Paired mutations in a nanobody against a PARP catalytic domain-containing protein

The target is a PARP catalytic domain-containing protein from Clupeocephala.

Target sequence: KEFFIDEKEFFDPDYDFDFTNLSDSADCMRGNETYERPKGWYRMALKVKGKYPEGDAWLGTNGWRSNSVPGEWPVSYHGTGLEGERGIISSHYKAGDGQVYGRGIYSTPELHEAEKYSKTFTSGSTGKTYTVIMQNRINPKKRQICDKYWLIPVPEGTSADEEKRIVESSIRPYGVLIKE

Starting nanobody, numbered sequentially like the target: QVQLQESGGGLVQPGGSLRLSCAASGFTSSIIETGWFRQAPGKEREFVAASNRSGSRTNYADSVKGRFTISTDNAKNTVYLQMNSLNSGDTAVYYCAAEVLFILPGFDLIFDTYWGQGTQVTVSS

Backbone model:
Amino acid sequence: KEFFIDEKEFFDPDYDFDFTNLSDSADCMRGNETYERPKGWYRMALKVKGKYPEGDAWLGTNGWRSNSVPGEWPVSYHGTGLEGERGIISSHYKAGDGQVYGRGIYSTPELHEAEKYSKTFTSGSTGKTYTVIMQNRINPKKRQICDKYWLIPVPEGTSADEEKRIVESSIRPYGVLIKE
Amino acid sequence: QVQLQESGGGLVQPGGSLRLSCAASGFTSSIIETGWFRQAPGKEREFVAASNRSGSRTNYADSVKGRFTISTDNAKNTVYLQMNSLNSGDTAVYYCAAEVLFILPGFDLIFDTYWGQGTQVTVSS
Repeated sequence: KEFFIDEKEFFDPDYDFDFTNLSDSADCMRGNETYERPKGWYRMALKVKGKYPEGDAWLGTNGWRSNSVPGEWPVSYHGTGLEGERGIISSHYKAGDGQVYGRGIYSTPELHEAEKYSKTFTSGSTGKTYTVIMQNRINPKKRQICDKYWLIPVPEGTSADEEKRIVESSIRPYGVLIKE
Repeated sequence: QVQLQESGGGLVQPGGSLRLSCAASGFTSSIIETGWFRQAPGKEREFVAASNRSGSRTNYADSVKGRFTISTDNAKNTVYLQMNSLNSGDTAVYYCAAEVLFILPGFDLIFDTYWGQGTQVTVSS
């Protein structure tokens, strides 16, 4: 009945980034894919270093760079529109039903496409609205490319434990993007 | 939880200055925006100033532009309001507010607003 919020620290502000003042820049590459930097957005970085048993190679190296580094995953965006379950069992994206290219986790390298599915929140104090998009790294060996979408399939009937293993090895959020 | 504590209020003469502080504690890494509001007796609470997390974007109510400056010190989790050229219309209880983002399982998001208890500013001749 009553929801309880896990009060663990979710954010790692040392890796925040302010894209709101970013001028036009040269193309960037991450994981051998074009990286559309989220111009106009502010990133609140998620606490993800050391989170996965294979280490942090999927994130690449810190800092400004134009080019891919070996082992890193490309960047994708996910519009926020689903409420998650509370509790200890959910630390990953969850698949939905009835999706166009089959059941799974959908994301896109195209920021504007993800923005179509983004959630809008209204400040209780100022009345300002915020648009929010999740920023991910996605395993190029696990994704299926379906038009504008990069799909991580999660078959119907997959157990909760198996879905967690599939998703955590395939797509990992590392930032929450906020635009006013 | 986020807790906000204002300080720096007091009595000041017209034309004087005060600096208000708002110290944040708790899950301060989840704060996306901070601001100052004020409420004079018999009036509704009104917006004064706000700053995003980095301090790179600020905005002000027209009545205080040029006289008040909001600033942030993220190392101390503190936001400041420098109030100059004070006049009687600035007399009010000043409140600090923070917009906070929480992440639920499945990366569902909750925005919530936290308020301080307020600090009195009185401008009198």

All structures and binding effects here are computed, not measured.

Trial 1 makes E99I+L101Q in the nanobody's CDR3. Glu99 hydrogen-bonds to target Ser123, and Leu101 rests against target Phe11. The pair scores far below the starting design, which remains the baseline. Ile99 reaches target Tyr130 but cannot keep the hydrogen bond, while Gln101 only grazes a hydrophobic patch. Either mismatch in polarity could be responsible.

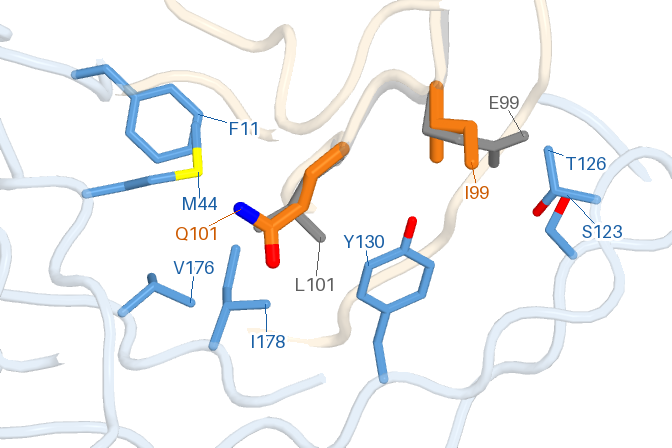
E99I+L101Q near target Phe11, Ser123 and Tyr130, with old side chains gray, new ones orange and target residues blue. Throughout, dashed lines are the polar contacts of just the one model drawn; only those that persist from model to model count as bonds in the text.

Trial 2 tests L104G+F107Y, also in CDR3. Leu104 skims target Ile5, while Phe107 sits among target Ser91, His92, Tyr93, Met134 and Pro173. Predicted affinity rises, and this becomes the baseline. Tyr107 keeps most of the ring's contacts and adds a hydrogen bond to target Lys51. The hydroxyl may help, though so may the flexibility of Gly104.

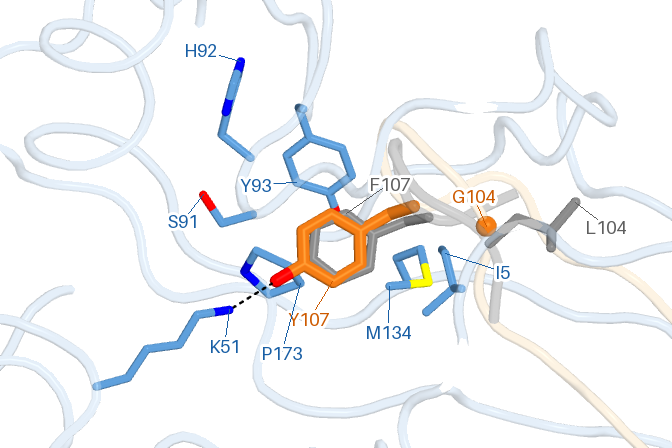
L104G+F107Y with target Ile5, Lys51, His92 and Tyr93.

Trial 3 combines R53N in CDR2 with I103P in CDR3. Arg53 forms a salt bridge with target Asp16 and touches Pro13 and Tyr42; Ile103 lies against target Phe10 and Phe11. The variant ranks lower. Asn53 keeps only Tyr42, Pro103 keeps only Phe10, and the nanobody shifts. Lost charge pairing and thinner hydrophobic contact are both plausible causes.

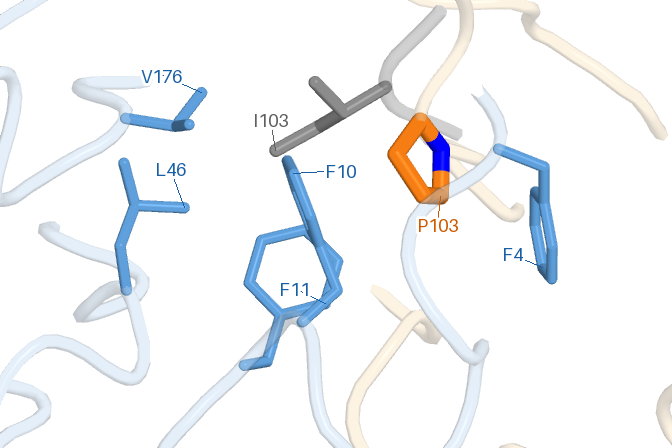
I103P beside target Phe10 and Phe11.

Trial 4 introduces I32T+G106E. Ile32 in CDR1 contacts target Met44, Tyr130 and Ile178, and the backbone of Gly106 in CDR3 hydrogen-bonds to target Ser90. The pair is predicted to be strongly deleterious. Thr32 loses Tyr130, the backbone bond disappears, and the binding pose moves. Threonine probably fills the hydrophobic site less well, and the loop may need glycine's freedom.

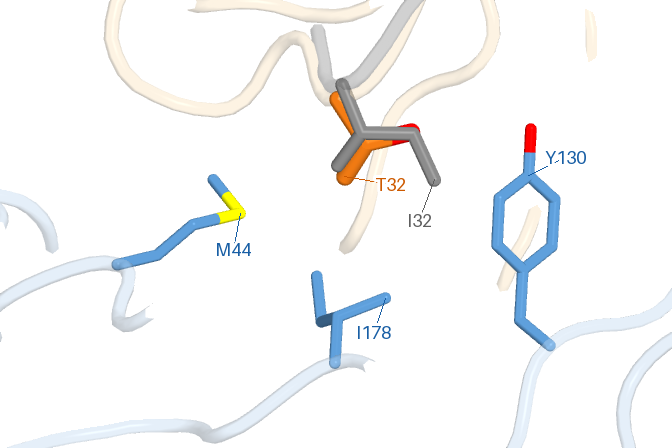
I32T among target Met44, Tyr130 and Ile178.

Trial 5 makes F27N+D108G. Phe27 in CDR1 covers target Glu7, Lys8 and Phe10. Asp108 in CDR3 lies along target Leu82, Glu83 and Gly84, bonding to the Gly84 backbone. This design is predicted to bind worse. Both smaller residues make only faint contact, suggesting a cost from lost surface.

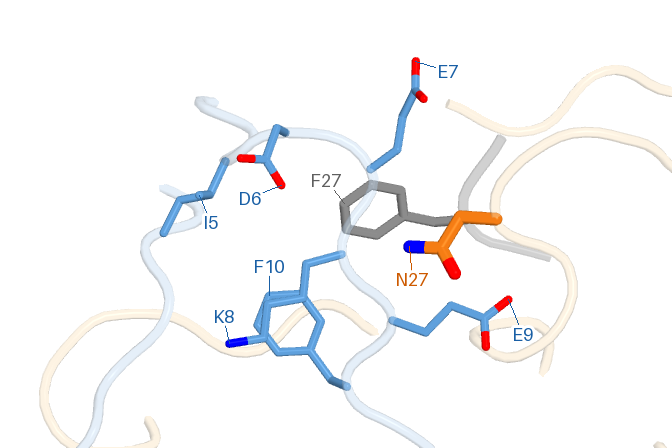
F27N near target Glu7, Lys8 and Phe10.

Trial 6 tries P105I+D108L in CDR3. Pro105 touches target Glu85 and Ile88, and Asp108 has its bond to target Gly84. Predicted affinity falls. Ile105 retains only Ile88, and Leu108 merely brushes Gly84. Nanobody Leu109 also leaves target Phe121, so removing the rigid proline may have reshaped the loop.

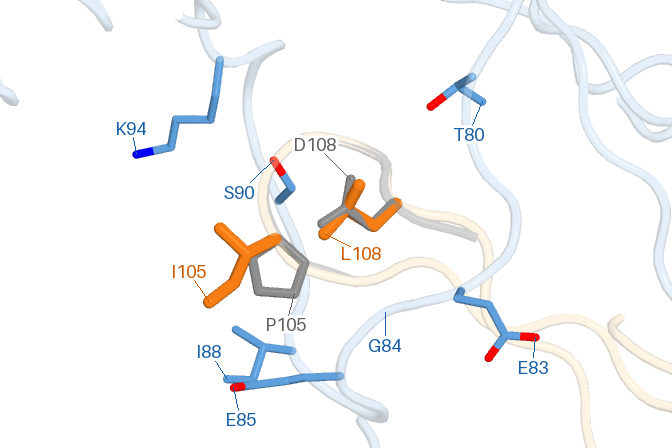
P105I+D108L with target Glu83, Gly84, Glu85 and Ile88.

Trial 7 makes F27N+S30Y in CDR1, where Phe27 covers target Glu7, Lys8 and Phe10, and Ser30 meets target Phe11. It scores below the baseline. Tyr30 reaches both Phe10 and Phe11, but Asn27 has almost no contact. F27N has now appeared in two lower-ranked pairs, which suggests the ring is useful without proving it.

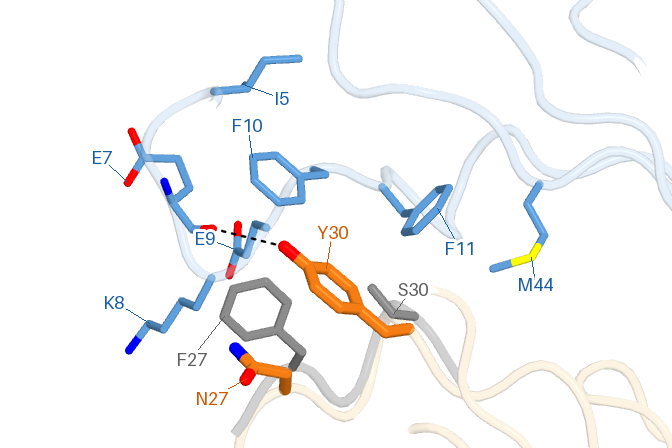
F27N+S30Y with target Lys8, Phe10 and Phe11.

Trial 8 tests R57S+I110K. Arg57 in CDR2 has marginal contact with target Thr20, and Ile110 in CDR3 leans on target Phe3. The pair is predicted to be beneficial and becomes the baseline. Ser57 hydrogen-bonds to target Glu180, while Lys110 hardly engages the target. Nanobody Glu33 gives up its salt bridge to target Lys128, moves away from the like-charged Glu180, and bonds to Ser123 and Thr126. This rearranged polar network may explain the gain.

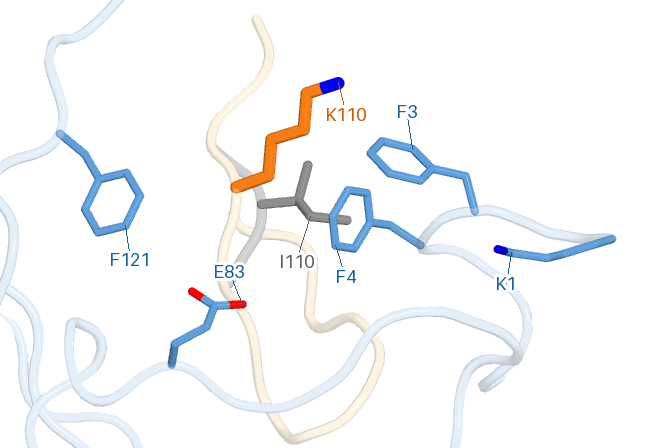
I110K near target Phe3 and Phe121.

Trial 9 makes S30V+E33N in CDR1. Ser30 touches target Phe11, and Glu33 hydrogen-bonds to target Ser123, Thr126 and Tyr130. The variant ranks far lower. Val30 adds target Met44, but Asn33 holds only Tyr130, and the nanobody shifts and loses its bonds to target Glu180. The shorter, neutral side chain probably cannot span glutamate's network.

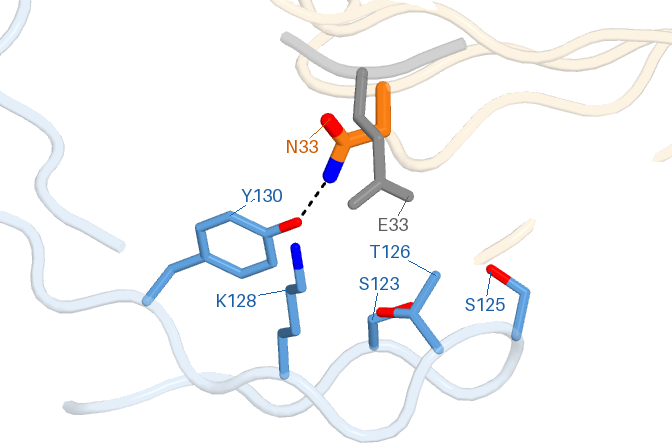
E33N with target Ser123, Thr126 and Tyr130.

Trial 10 introduces S56R+L109I. Ser56 in CDR2 has no consistent partner, while Leu109 in CDR3 contacts target Thr80, Phe121, Val132 and Met134. The design is predicted to bind better and is carried forward as the baseline. Arg56 forms a salt bridge with target Asp18, hydrogen-bonds to Thr20 and touches Asn21. Ile109 keeps Phe121 and Val132. A long cation reaching an acidic loop is the likelier source of the gain, although neither mutation is tested alone.

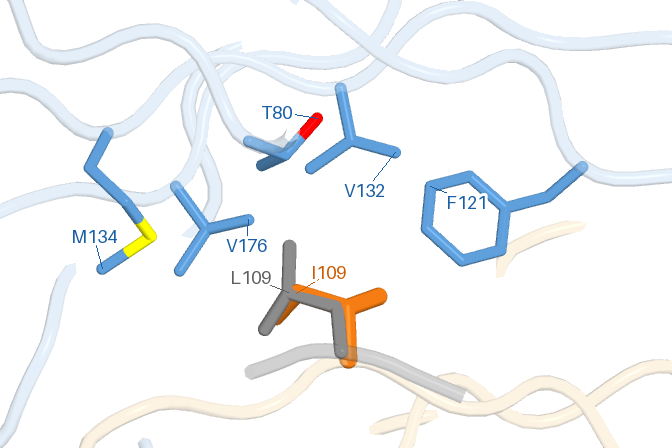
L109I among target Thr80, Phe121, Val132 and Met134.

Trial 11 tries N52Y+S57L in CDR2, where Asn52 and Ser57 both hydrogen-bond to target Glu180. Predicted affinity falls sharply. Tyr52 keeps its bond, but Leu57 finds no stable partner, and nanobody Glu33 leaves target Ser123 and Thr126. Bulkier residues may disturb this compact polar cluster.

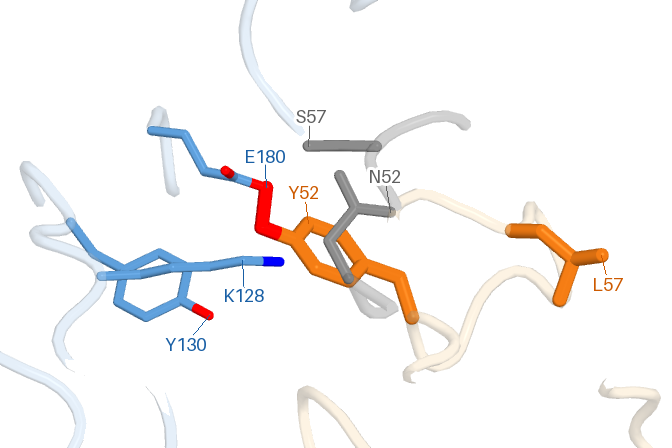
N52Y+S57L near target Lys128, Tyr130 and Glu180.

Trial 12 makes S30T+S54I. Ser30 in CDR1 meets target Phe11, and Ser54 in CDR2 meets target Tyr42. The result scores below the baseline. Thr30 adds target Met44, and Ile54 adds target Tyr130, Ile178 and Lys179, but nanobody Arg56 loses its bonds to Asp18 and Thr20. The extra packing apparently does not repay those polar losses.

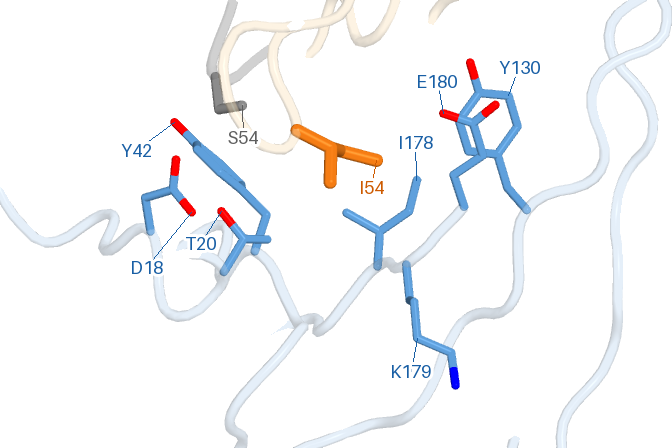
S54I with target Tyr42, Tyr130, Ile178 and Lys179.

Trial 13 tests G106A+T113A in CDR3. Gly106 lightly contacts target Ser90, His92 and Tyr93, and Thr113 grazes target Gly124 and Ser125. The pair is predicted to be deleterious. The Ala113 backbone bonds to Ser125, but Ala106 has no steady contact, the pose changes, and nanobody Glu33 leaves target Ser123 and Thr126. Even a methyl group at 106 may alter the loop's shape.

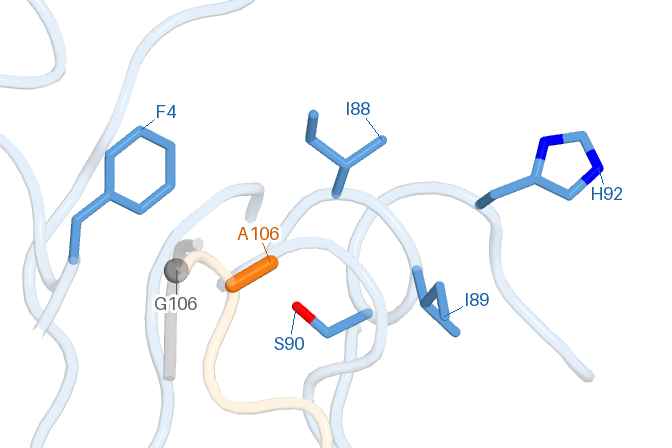
G106A near target Ser90 and His92.

Trial 14 makes G106Y+F111I in CDR3. Gly106 lies close to target Ser90, and Phe111 rests on target Phe121, Tyr130 and Val132. This variant ranks lower. Tyr106 gains target Arg86, Gly87, Ile89 and Lys94, while Ile111 loses Val132. Every replacement of Gly106 has come in a lower-ranked pair, consistent with a backbone that prefers glycine, though the lost ring at 111 may also matter.

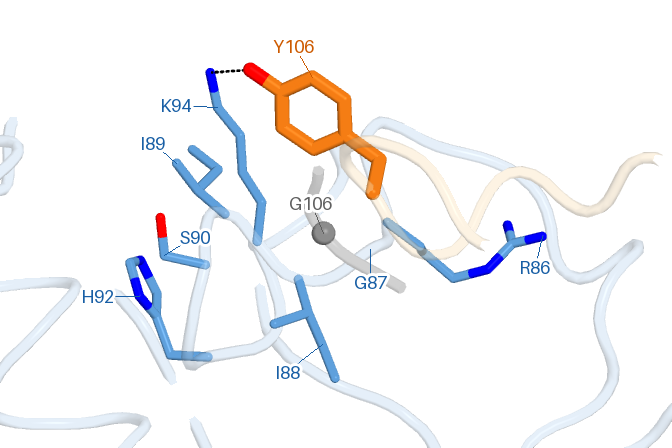
G106Y with target Arg86, Gly87, Ile89 and Lys94.

Trial 15 combines I103L+D108Y in CDR3. Ile103 contacts target Phe10 and Phe11, and Asp108 now sits near the like-charged target Glu83. The change is predicted to be neutral, so the baseline stays. Leu103 keeps both rings and adds target Val176, while Tyr108 only skims target Glu85. Removing the like charge brings no evident net gain, and Asp108 appears replaceable here.

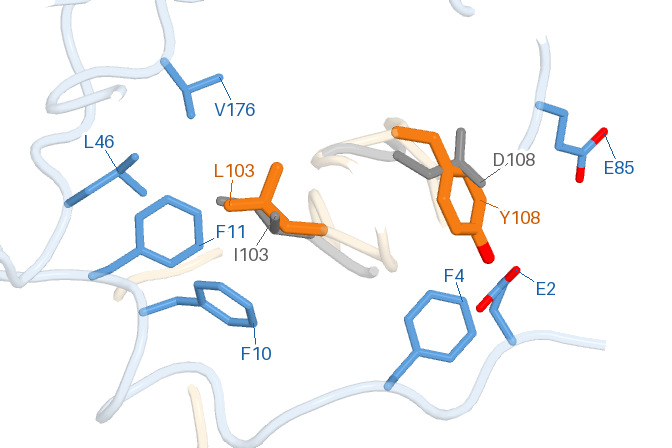
I103L+D108Y with target Phe10, Phe11, Glu85 and Val176.

Trial 16 tries E99K+G104S in CDR3. Glu99 hydrogen-bonds to target Ser123 and the Gly124 backbone, while Gly104 brushes target Ser90. The design is predicted to bind much worse. Lys99 scarcely reaches Ser123, Ser104 has no lasting contact, and nanobody Glu33 loses target Ser123 and Thr126. Like isoleucine earlier, lysine cannot accept hydrogen bonds through its side chain, which may explain both large drops.

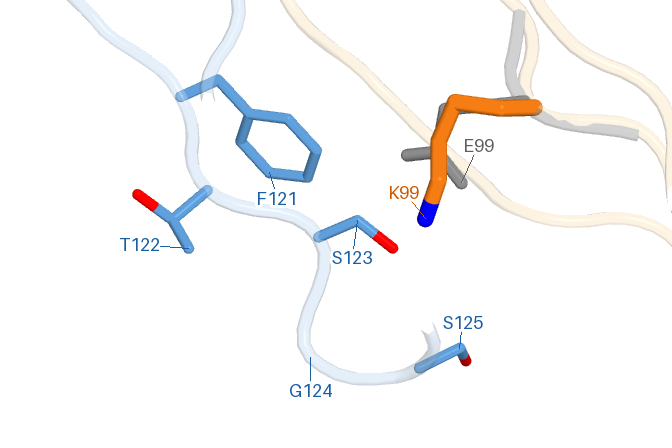
E99K near target Ser123 and Gly124.

The best design is the baseline from trial 10, carrying S56R+R57S+L104G+F107Y+L109I+I110K. It ranks far above the start, and its interface is predicted with confidence.

Final nanobody: QVQLQESGGGLVQPGGSLRLSCAASGFTSSIIETGWFRQAPGKEREFVAASNRSGRSTNYADSVKGRFTISTDNAKNTVYLQMNSLNSGDTAVYYCAAEVLFIGPGYDIKFDTYWGQGTQVTVSS

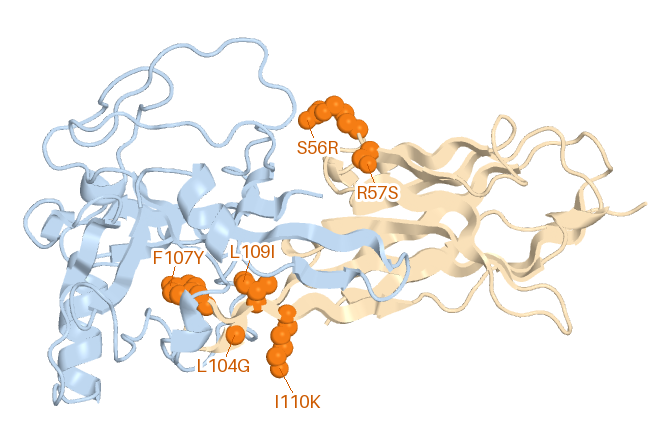
The final complex, with the target pale blue, the nanobody pale orange and the mutated side chains as orange spheres.

Because the mutations come in pairs, preferences at single positions are inferences. The predictions favor hydrophobic nanobody side chains at 32, against target Met44, Tyr130 and Ile178; at 103, against target Phe10 and Phe11; and at 109 and 111, against target Phe121 and Val132. They also favor aromatic rings at 27, near target Lys8, and at 107, beside target His92, Tyr93, Met134 and Pro173.

For the polar contacts, the predictions favor nanobody glutamates at 33 and 99 to accept hydrogen bonds around target Ser123, arginines at 53 and 56 to pair with target Asp16 and Asp18, and small donors at 52 and 57 for target Glu180. They disfavor replacing those glutamates or Gly106, putting polar residues into the hydrophobic sites, and adding CDR2 bulk that gains packing at the expense of hydrogen bonds.